A leucine on a loop of the target sits in the middle of this site, ringed by side chains from the starting binder. The target is an exonuclease domain-containing protein from Actinomycetes, possibly just one domain of it, and the binder is a helical miniprotein of 72 residues. All structures and binding effects here are computed, not measured, and may be mistaken.

Target sequence: MHWAHAMLQPGVACVLDVETTGLGPTDRVIEVAAVDAHDGSVLIDTLVHPGPDVAIPAGATRVHGITNSMVAGARPWSAVLPEVLAAVGGRTLLAYNSDFDRRMTVGHARALGVDPGRLHSVQAWQCLMKRRSMWLGTTTRIRLGGRHRALGDAVAARDLLLSLRERPAHTLPAQQPNRKPTE

Starting binder: GKEEMIEYLENMEEPTADEFFAAVFDVFKIVGLDSEFMSQIIKIYEKNGLDDPDIQKELEEAKRQYEEWEAQ

Co-folded model of the target and the binder:
């Protein structure tokens, strides 16, 4: 509750999501989107060229709908990354599983020999998935669900952030009468 | 964790190959993957009677990439 309210203040945070070429450990970013946490305005939403000699396999396209034709004219990560950094500014970077988005954005930058800037810093990121689990009182990793496009998934993650402003139902005062009997 | 994601995939009812692969992408974003996990995913794919050759190739290629990555 307190954390979500703080993140939703003007200028404090953004919600970011990426799509990638595939499931592999060195797959590349092909889409990035970020929305302002306070008002949901789009800070950036763009396709990314995965790099020379890197293709999107047919299986991945069947999931996220991004084709090699779509990214053929897109700018490379080396050009898009500075725009991401400028668009998000000093905001806390929220993502549903921030370790994933951090690894993919930084890994792609390092594969190109480009400075990832503050994206490499673990402290710049906070994880909505972990916060949701804390809010529910569980250690279970919970799926967000989504349509596997960066903007749509960023918006879904922001909707989750909005929901974390409220107290969980199991902690509401009306649901916890004084149950401490005399012992 | 990984065991909960295996149960999720195993409990899918009559998924198409596309639905299964989309679920695997979900798993990737949530808990990550490794070569052992990919072996389990491929077994579940095959157990569901799925035989889409493009999806099979993608799953096997991911497994191969994790094996190489882990050997470093």

That leucine is target L23, approached by binder helices 2 and 4. Each round makes substitutions in the reference, the best binder so far, beginning with the starting design.

## Round 1: F28L

The predicted verdict on F28L is greatly reduced binding. Binder F28, in helix 2, lies against target L23 and F100, while the leucine variant cannot be placed reliably. Leucine keeps the position hydrophobic, so hydrophobicity alone seems insufficient here.

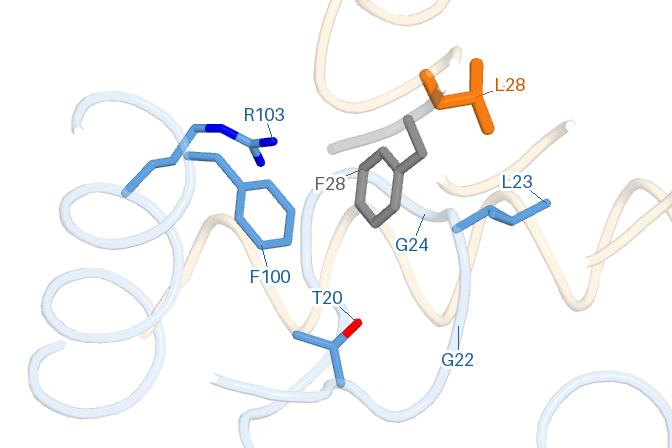
F28L overlaid on the reference pose near target L23 and F100, with the old side chain gray, the new one orange and target residues blue. In every panel, a dashed line is a polar contact in that particular model; the text goes by what most predictions agree on, which may be fewer bonds.

## Round 2: F28W

F28W in the binder: likely a poorer binder than the reference. Tryptophan keeps target L23 and F100, reaches T20, G22 and M104, and hydrogen-bonds to the L23 backbone. These added contacts do not explain the decline.

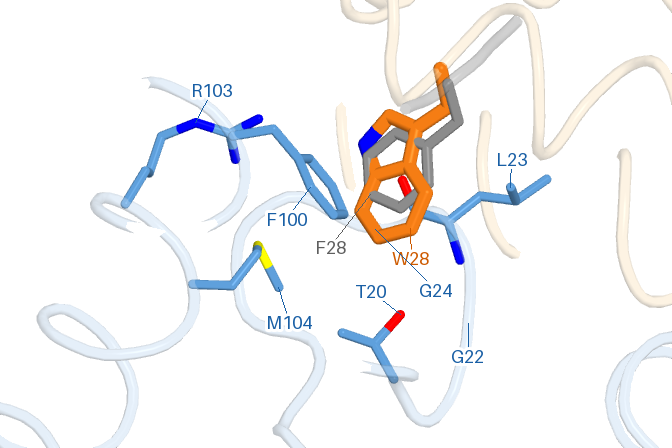
F28W among target T20, G22, L23, F100 and M104.

## Round 3: Y66R

For Y66R, the computed call is much worse. Binder Y66, in helix 4, covers target L23, G24 and P25 and hydrogen-bonds to the L23 backbone. The variant has no dependable binding pose. A flexible, charged arginine probably cannot replace a flat ring fitted against this loop.

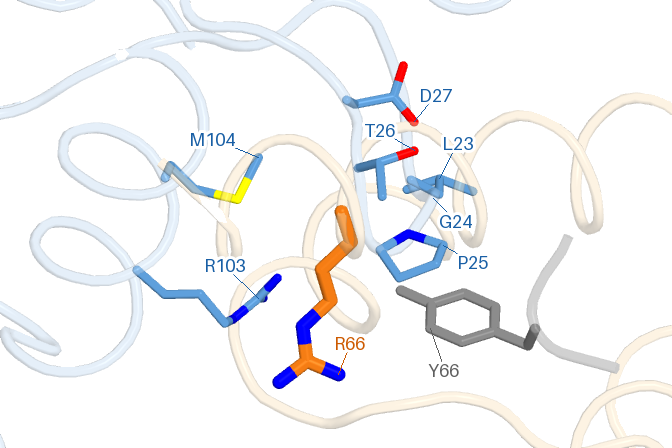
Y66R overlaid on the reference pose beside target L23, G24 and P25.

## Round 4: F21D/D26L/I55T

With F21D/D26L/I55T in place, the binder is predicted to fall far short of the reference. Binder F21 normally meets target L23, G59 and V63, binder D26 forms a salt bridge with target R143, and binder I55 rests against target R62. The variant's placement is uncertain. Putting a charge against a hydrophobic patch is a plausible cost, but no substitution is isolated.

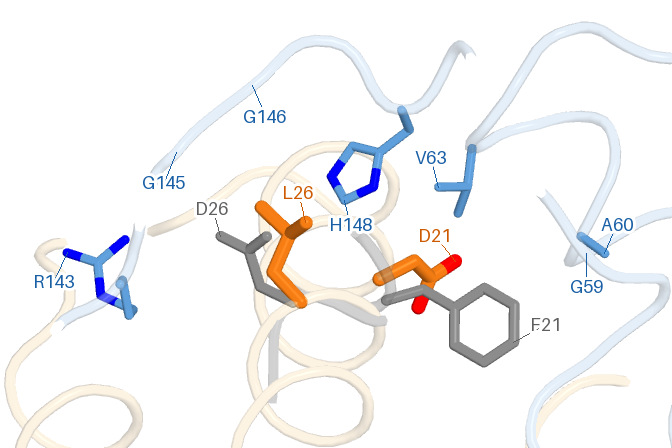
F21D and D26L overlaid on the reference pose near target G59, V63, R143 and H148.

## Round 5: F21D/D54E/E58D

Adding F21D/D54E/E58D should make binding much weaker. The F21 ring goes again, along with a length change in two helix 4 acids: D54, which pairs with target R62, and E58, which lies against target P57 and G59. No reliable complex emerges. F21D is shared with round 4, making it a suspect without proving it responsible.

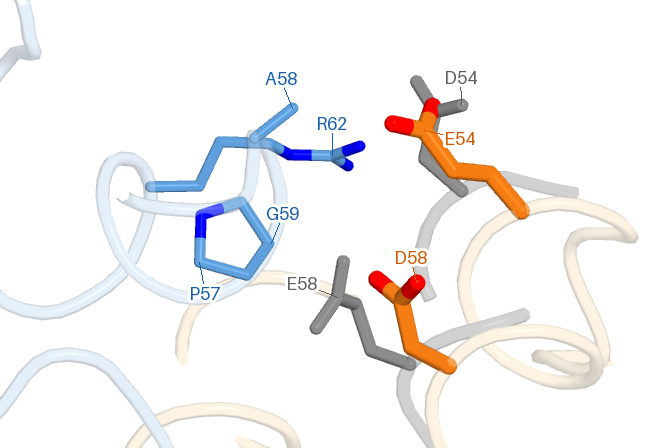
E58D and D54E overlaid on the reference pose near target P57, G59 and R62.

## Round 6: F25E/K57A/W69A

Against the reference, F25E/K57A/W69A loses heavily on predicted affinity. Binder F25 contacts target G22, L23, A60 and V63; glutamate keeps only L23 and sits near the target's E19, where repulsion is likely. Binder W69 covers target P25 and T26, whereas alanine only grazes P25. Binder position 57 has no lasting contact either way.

The binder shifts, bringing its Q65 to target P25 and T26 but parting its F21, V24 and D26 from target G59, L23 and R143, respectively. Either lost ring could contribute.

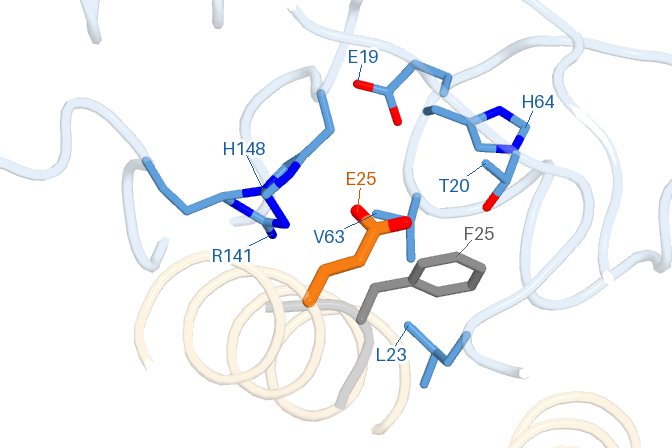
F25E near target E19, L23 and V63.

## Round 7: E4N/F21T/I55T

The verdict on E4N/F21T/I55T is sharply reduced binding in the prediction. Binder E4, in helix 1, touches target T140 in the reference, and the variant has no trustworthy pose. Threonine probably covers less of target L23 and V63 than binder F21, and less of target R62 than binder I55, though the effects cannot be separated.

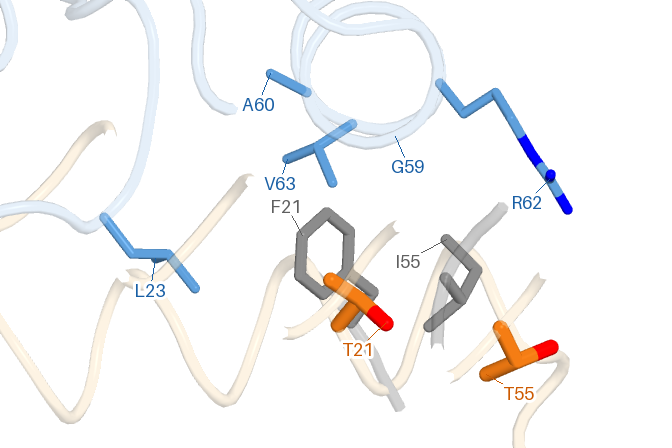
F21T and I55T overlaid on the reference pose near target L23, R62 and V63.

## Round 8: E58D

E58D in the binder: predicted to be on par with the reference. The shorter acid trades contact with target P57 and G59 for a hydrogen bond to the G59 backbone, apparently an even exchange. E58 stays. This points to F21D, D54E or the combination as the problem in round 5.

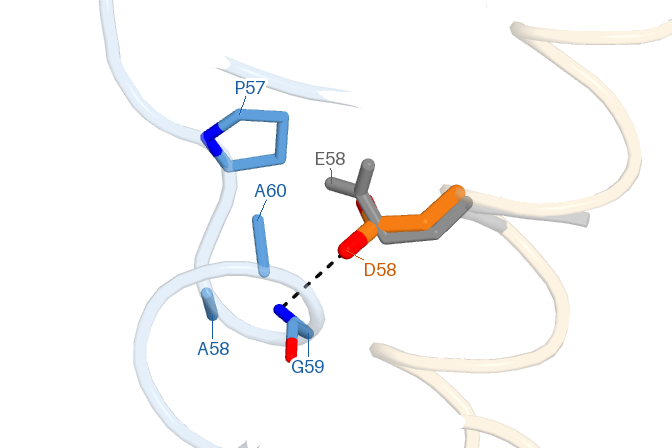
E58D beside target P57, A58, G59 and A60.

## Round 9: E4R/A22D/E58K

For E4R/A22D/E58K, the modelled call is far worse. Charges reverse at binder E4, beside target T140, and binder E58, beside target P57 and G59. Binder A22, against target V63, becomes an acid. The variant cannot be positioned with confidence. Aspartate may suit the valine poorly, and lysine may be unwelcome at the start of a target helix, where backbone NH groups favor acids.

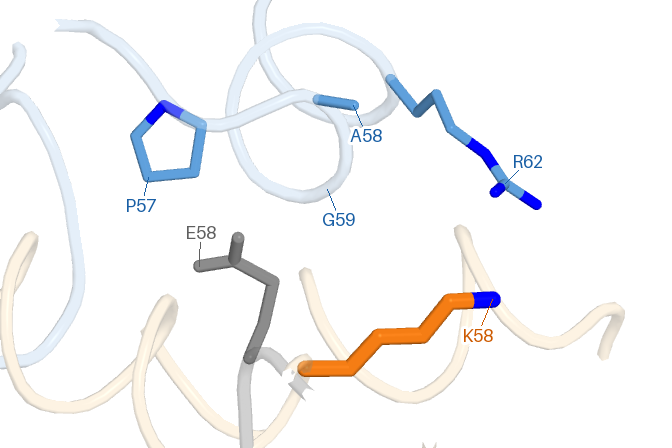
E58K overlaid on the reference pose near target P57, G59 and R62.

## Round 10: D54P

With D54P in place, the modelled binder appears to underperform the reference badly. Binder D54 forms a salt bridge with target R62, and the variant finds no convincing pose. Proline removes the charge and may also distort helix 4; either could account for the loss.

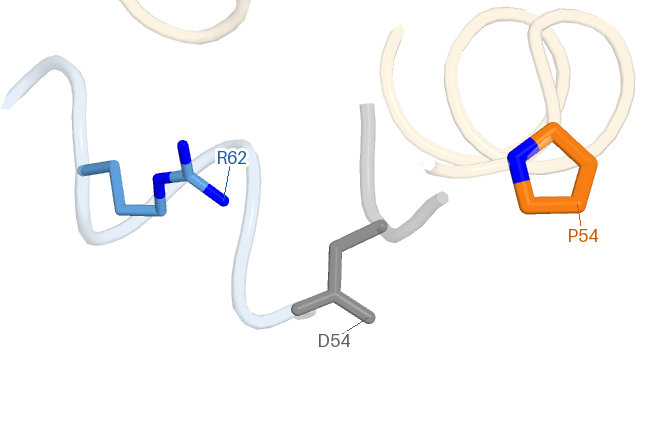
D54P overlaid on the reference pose beside target R62.

## Round 11: I55Y

Adding I55Y is expected to make binding far weaker. Binder I55 touches target R62, which is also held by binder D18, D52 and D54. Tyrosine may be too bulky for this cluster, but the variant's pose is too uncertain to confirm crowding.

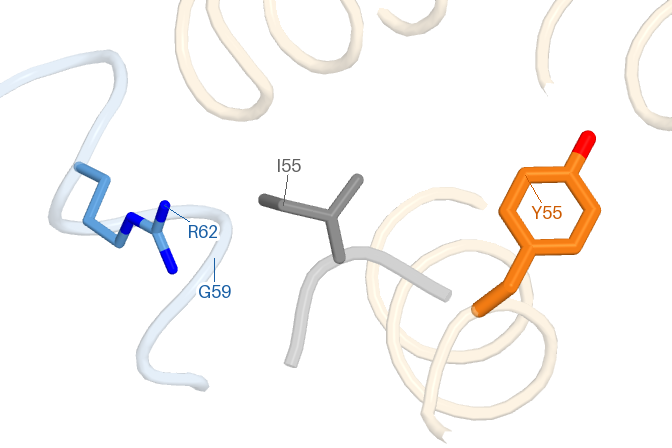
I55Y overlaid on the reference pose near target G59 and R62.

## Round 12: G32E

Against the reference, G32E wins on predicted affinity. Binder G32, in the loop after helix 2, has no persistent target contact, while glutamate just brushes target R103. Binder F28 gains contact with target G22, and binder K29 hydrogen-bonds to the target V18 backbone. Meanwhile binder D26 loses its salt bridge to target R143, binder I30 its backbone hydrogen bond to target N97, and binder L33 its contact with target L23.

Attraction to the arginine or a changed loop shape may help, though these mixed changes do not settle the cause. G32E is carried forward in the new reference.

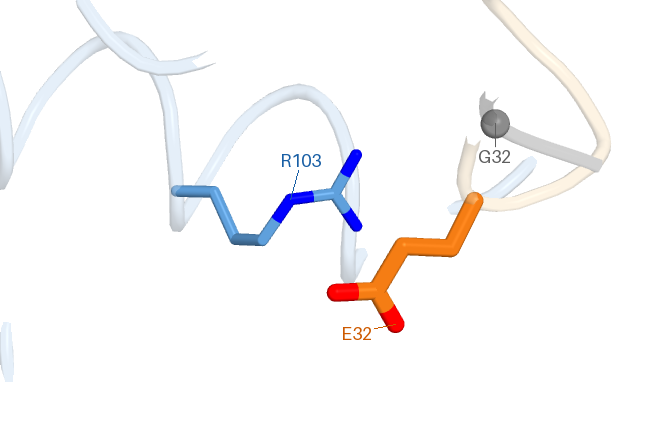
G32E near target R103.

## Round 13: F25T

The computed verdict on F25T is greatly reduced binding. The binder's F25 ring spans target G22, L23, A60 and V63, and the threonine variant has no reliable placement. A small polar side chain probably cannot bridge that loop and helix, consistent with round 6.

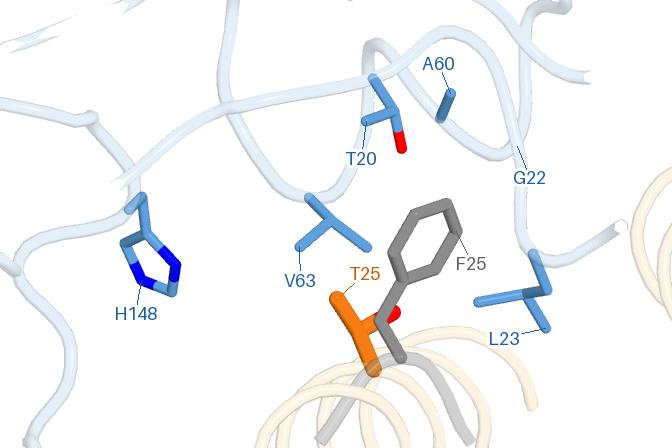
F25T among target G22, L23, A60 and V63.

## Round 14: F21Q/F25L/E58M

F21Q/F25L/E58M in the binder: likely a far poorer binder than the reference, with no well-defined pose predicted. Both helix 2 rings facing target L23 and V63 are removed. So is the binder E58 carboxylate, at a position that now hydrogen-bonds to the backbone of target G59 and A60. Any of these losses could matter.

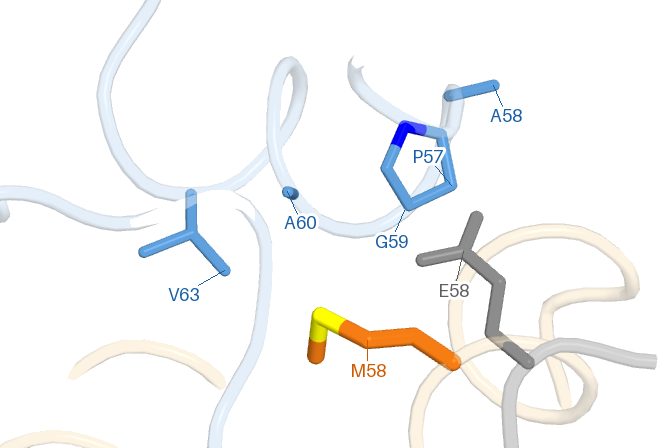
E58M near target P57, G59 and A60.

## Round 15: D18L/F28Y/Q65L

For D18L/F28Y/Q65L, the predicted call is no real difference. Binder L18 touches target R62 in place of a salt bridge, and binder L65 makes lighter contact with target P25 than glutamine does. Binder Y28 keeps target G22, L23 and F100, loses M104, and hydrogen-bonds to the G22 and G24 backbone. Binder E4, I30 and E32 gain contacts with target T140, N97 and R103, respectively. Gains and losses may cancel, and the reference stands.

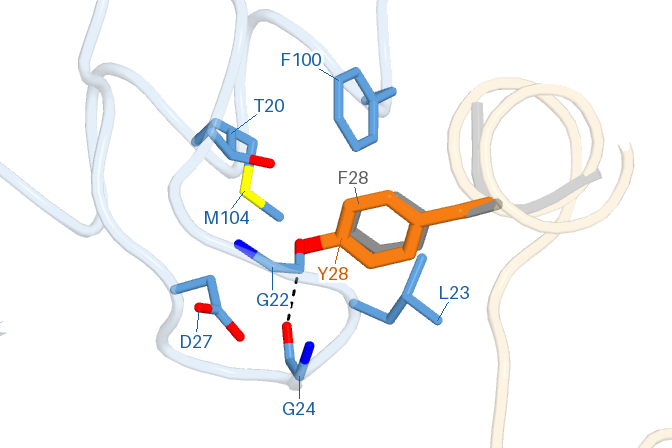
F28Y among target G22, L23, G24 and F100.

## Round 16: M5Q/F28Q/K43E

With M5Q/F28Q/K43E in place, the binder is predicted to outbind the reference. Binder M5 only skims target R141, whereas Q5 hydrogen-bonds to target R143. Binder Q28 gives up target G22 and M104 but keeps L23 and F100 and hydrogen-bonds to the L23 backbone. Position 43, in binder helix 3, makes no sustained contact with either side chain. Binder D18, I30 and L33 gain packing against target R62, R141 and L23, respectively.

The new hydrogen bonds may help, but tryptophan also bonds to target L23 in round 2 without a net benefit. No single substitution earns the credit, and all three join the reference.

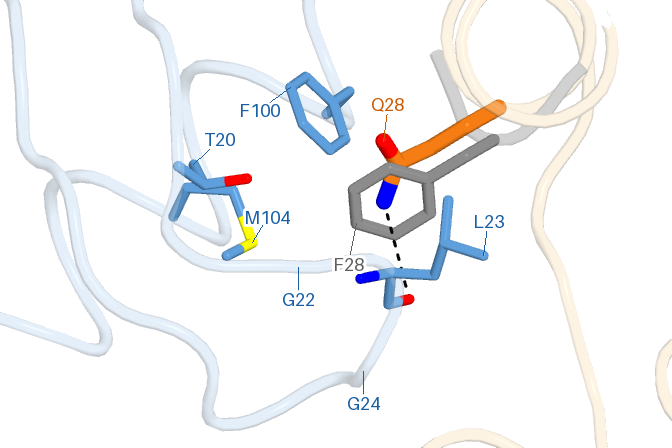
F28Q near target G22, L23, F100 and M104.

## Round 17: Q5K/Q28Y/K29E

Adding Q5K/Q28Y/K29E should weaken predicted binding greatly. Binder K29 forms salt bridges with target D17 and D101, lies against F100 and makes a backbone hydrogen bond to N97. The variant yields no credible pose. Glutamate would probably repel those target acids, and binder K5 may repel target R143, the partner of binder Q5. Tyrosine at binder position 28 is tolerated in round 15, so the charge changes are the likelier causes.

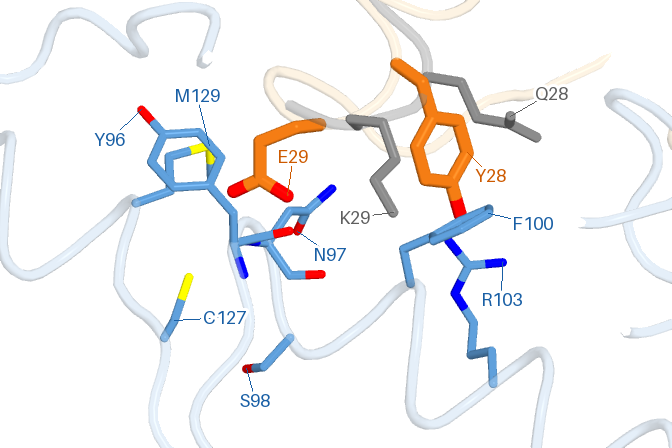
K29E and Q28Y overlaid on the reference pose near target Y96, N97 and F100.

## Round 18: E46K

Against the reference, E46K roughly ties on predicted affinity. Neither side chain at this helix 3 position holds a target contact, which probably explains why reversing the charge matters little. E46 is retained.

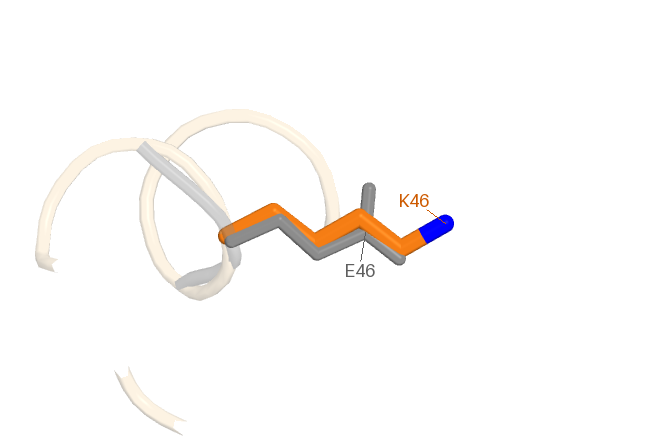
E46K, with no target residue near enough to be drawn.

## What the predictions favor

The best design carries M5Q/F28Q/G32E/K43E. It is predicted to bind far better than the start, with a confidently modelled interface.

Final binder: GKEEQIEYLENMEEPTADEFFAAVFDVQKIVELDSEFMSQIIEIYEKNGLDDPDIQKELEEAKRQYEEWEAQ

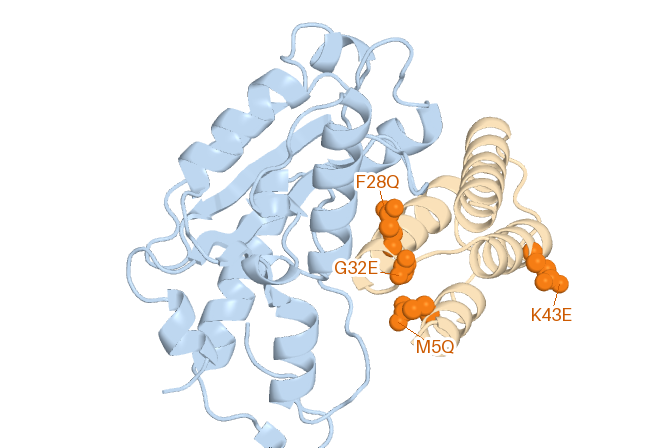
The final complex, with the target pale blue, the binder pale orange and side chains that differ from the start as orange spheres.

The predictions favor aromatic side chains around target L23. Binder F21 and F25 link it to target V63, while binder Y66 and W69 follow the target loop through P25. Single substitutions support F25 and Y66; the evidence for F21 and W69 comes only from combinations. Binder position 28 follows no simple size rule: glutamine appears in an improved design and tyrosine in a neutral one, while tryptophan and especially leucine fare worse than phenylalanine.

Around this core, the models favor complementary polar groups. Binder K29 meets target D17 and D101, binder D18, D52 and D54 surround target R62, binder E32 lies by target R103, and binder Q5 bonds to target R143. Either acid serves at binder position 58, beside the target G59 backbone.

The predictions argue against small or charged replacements for the core rings, proline at binder position 54 and a bulky ring at 55. Less certainly, they also disfavor an acid at binder position 22 and charge reversal at 29 or 58.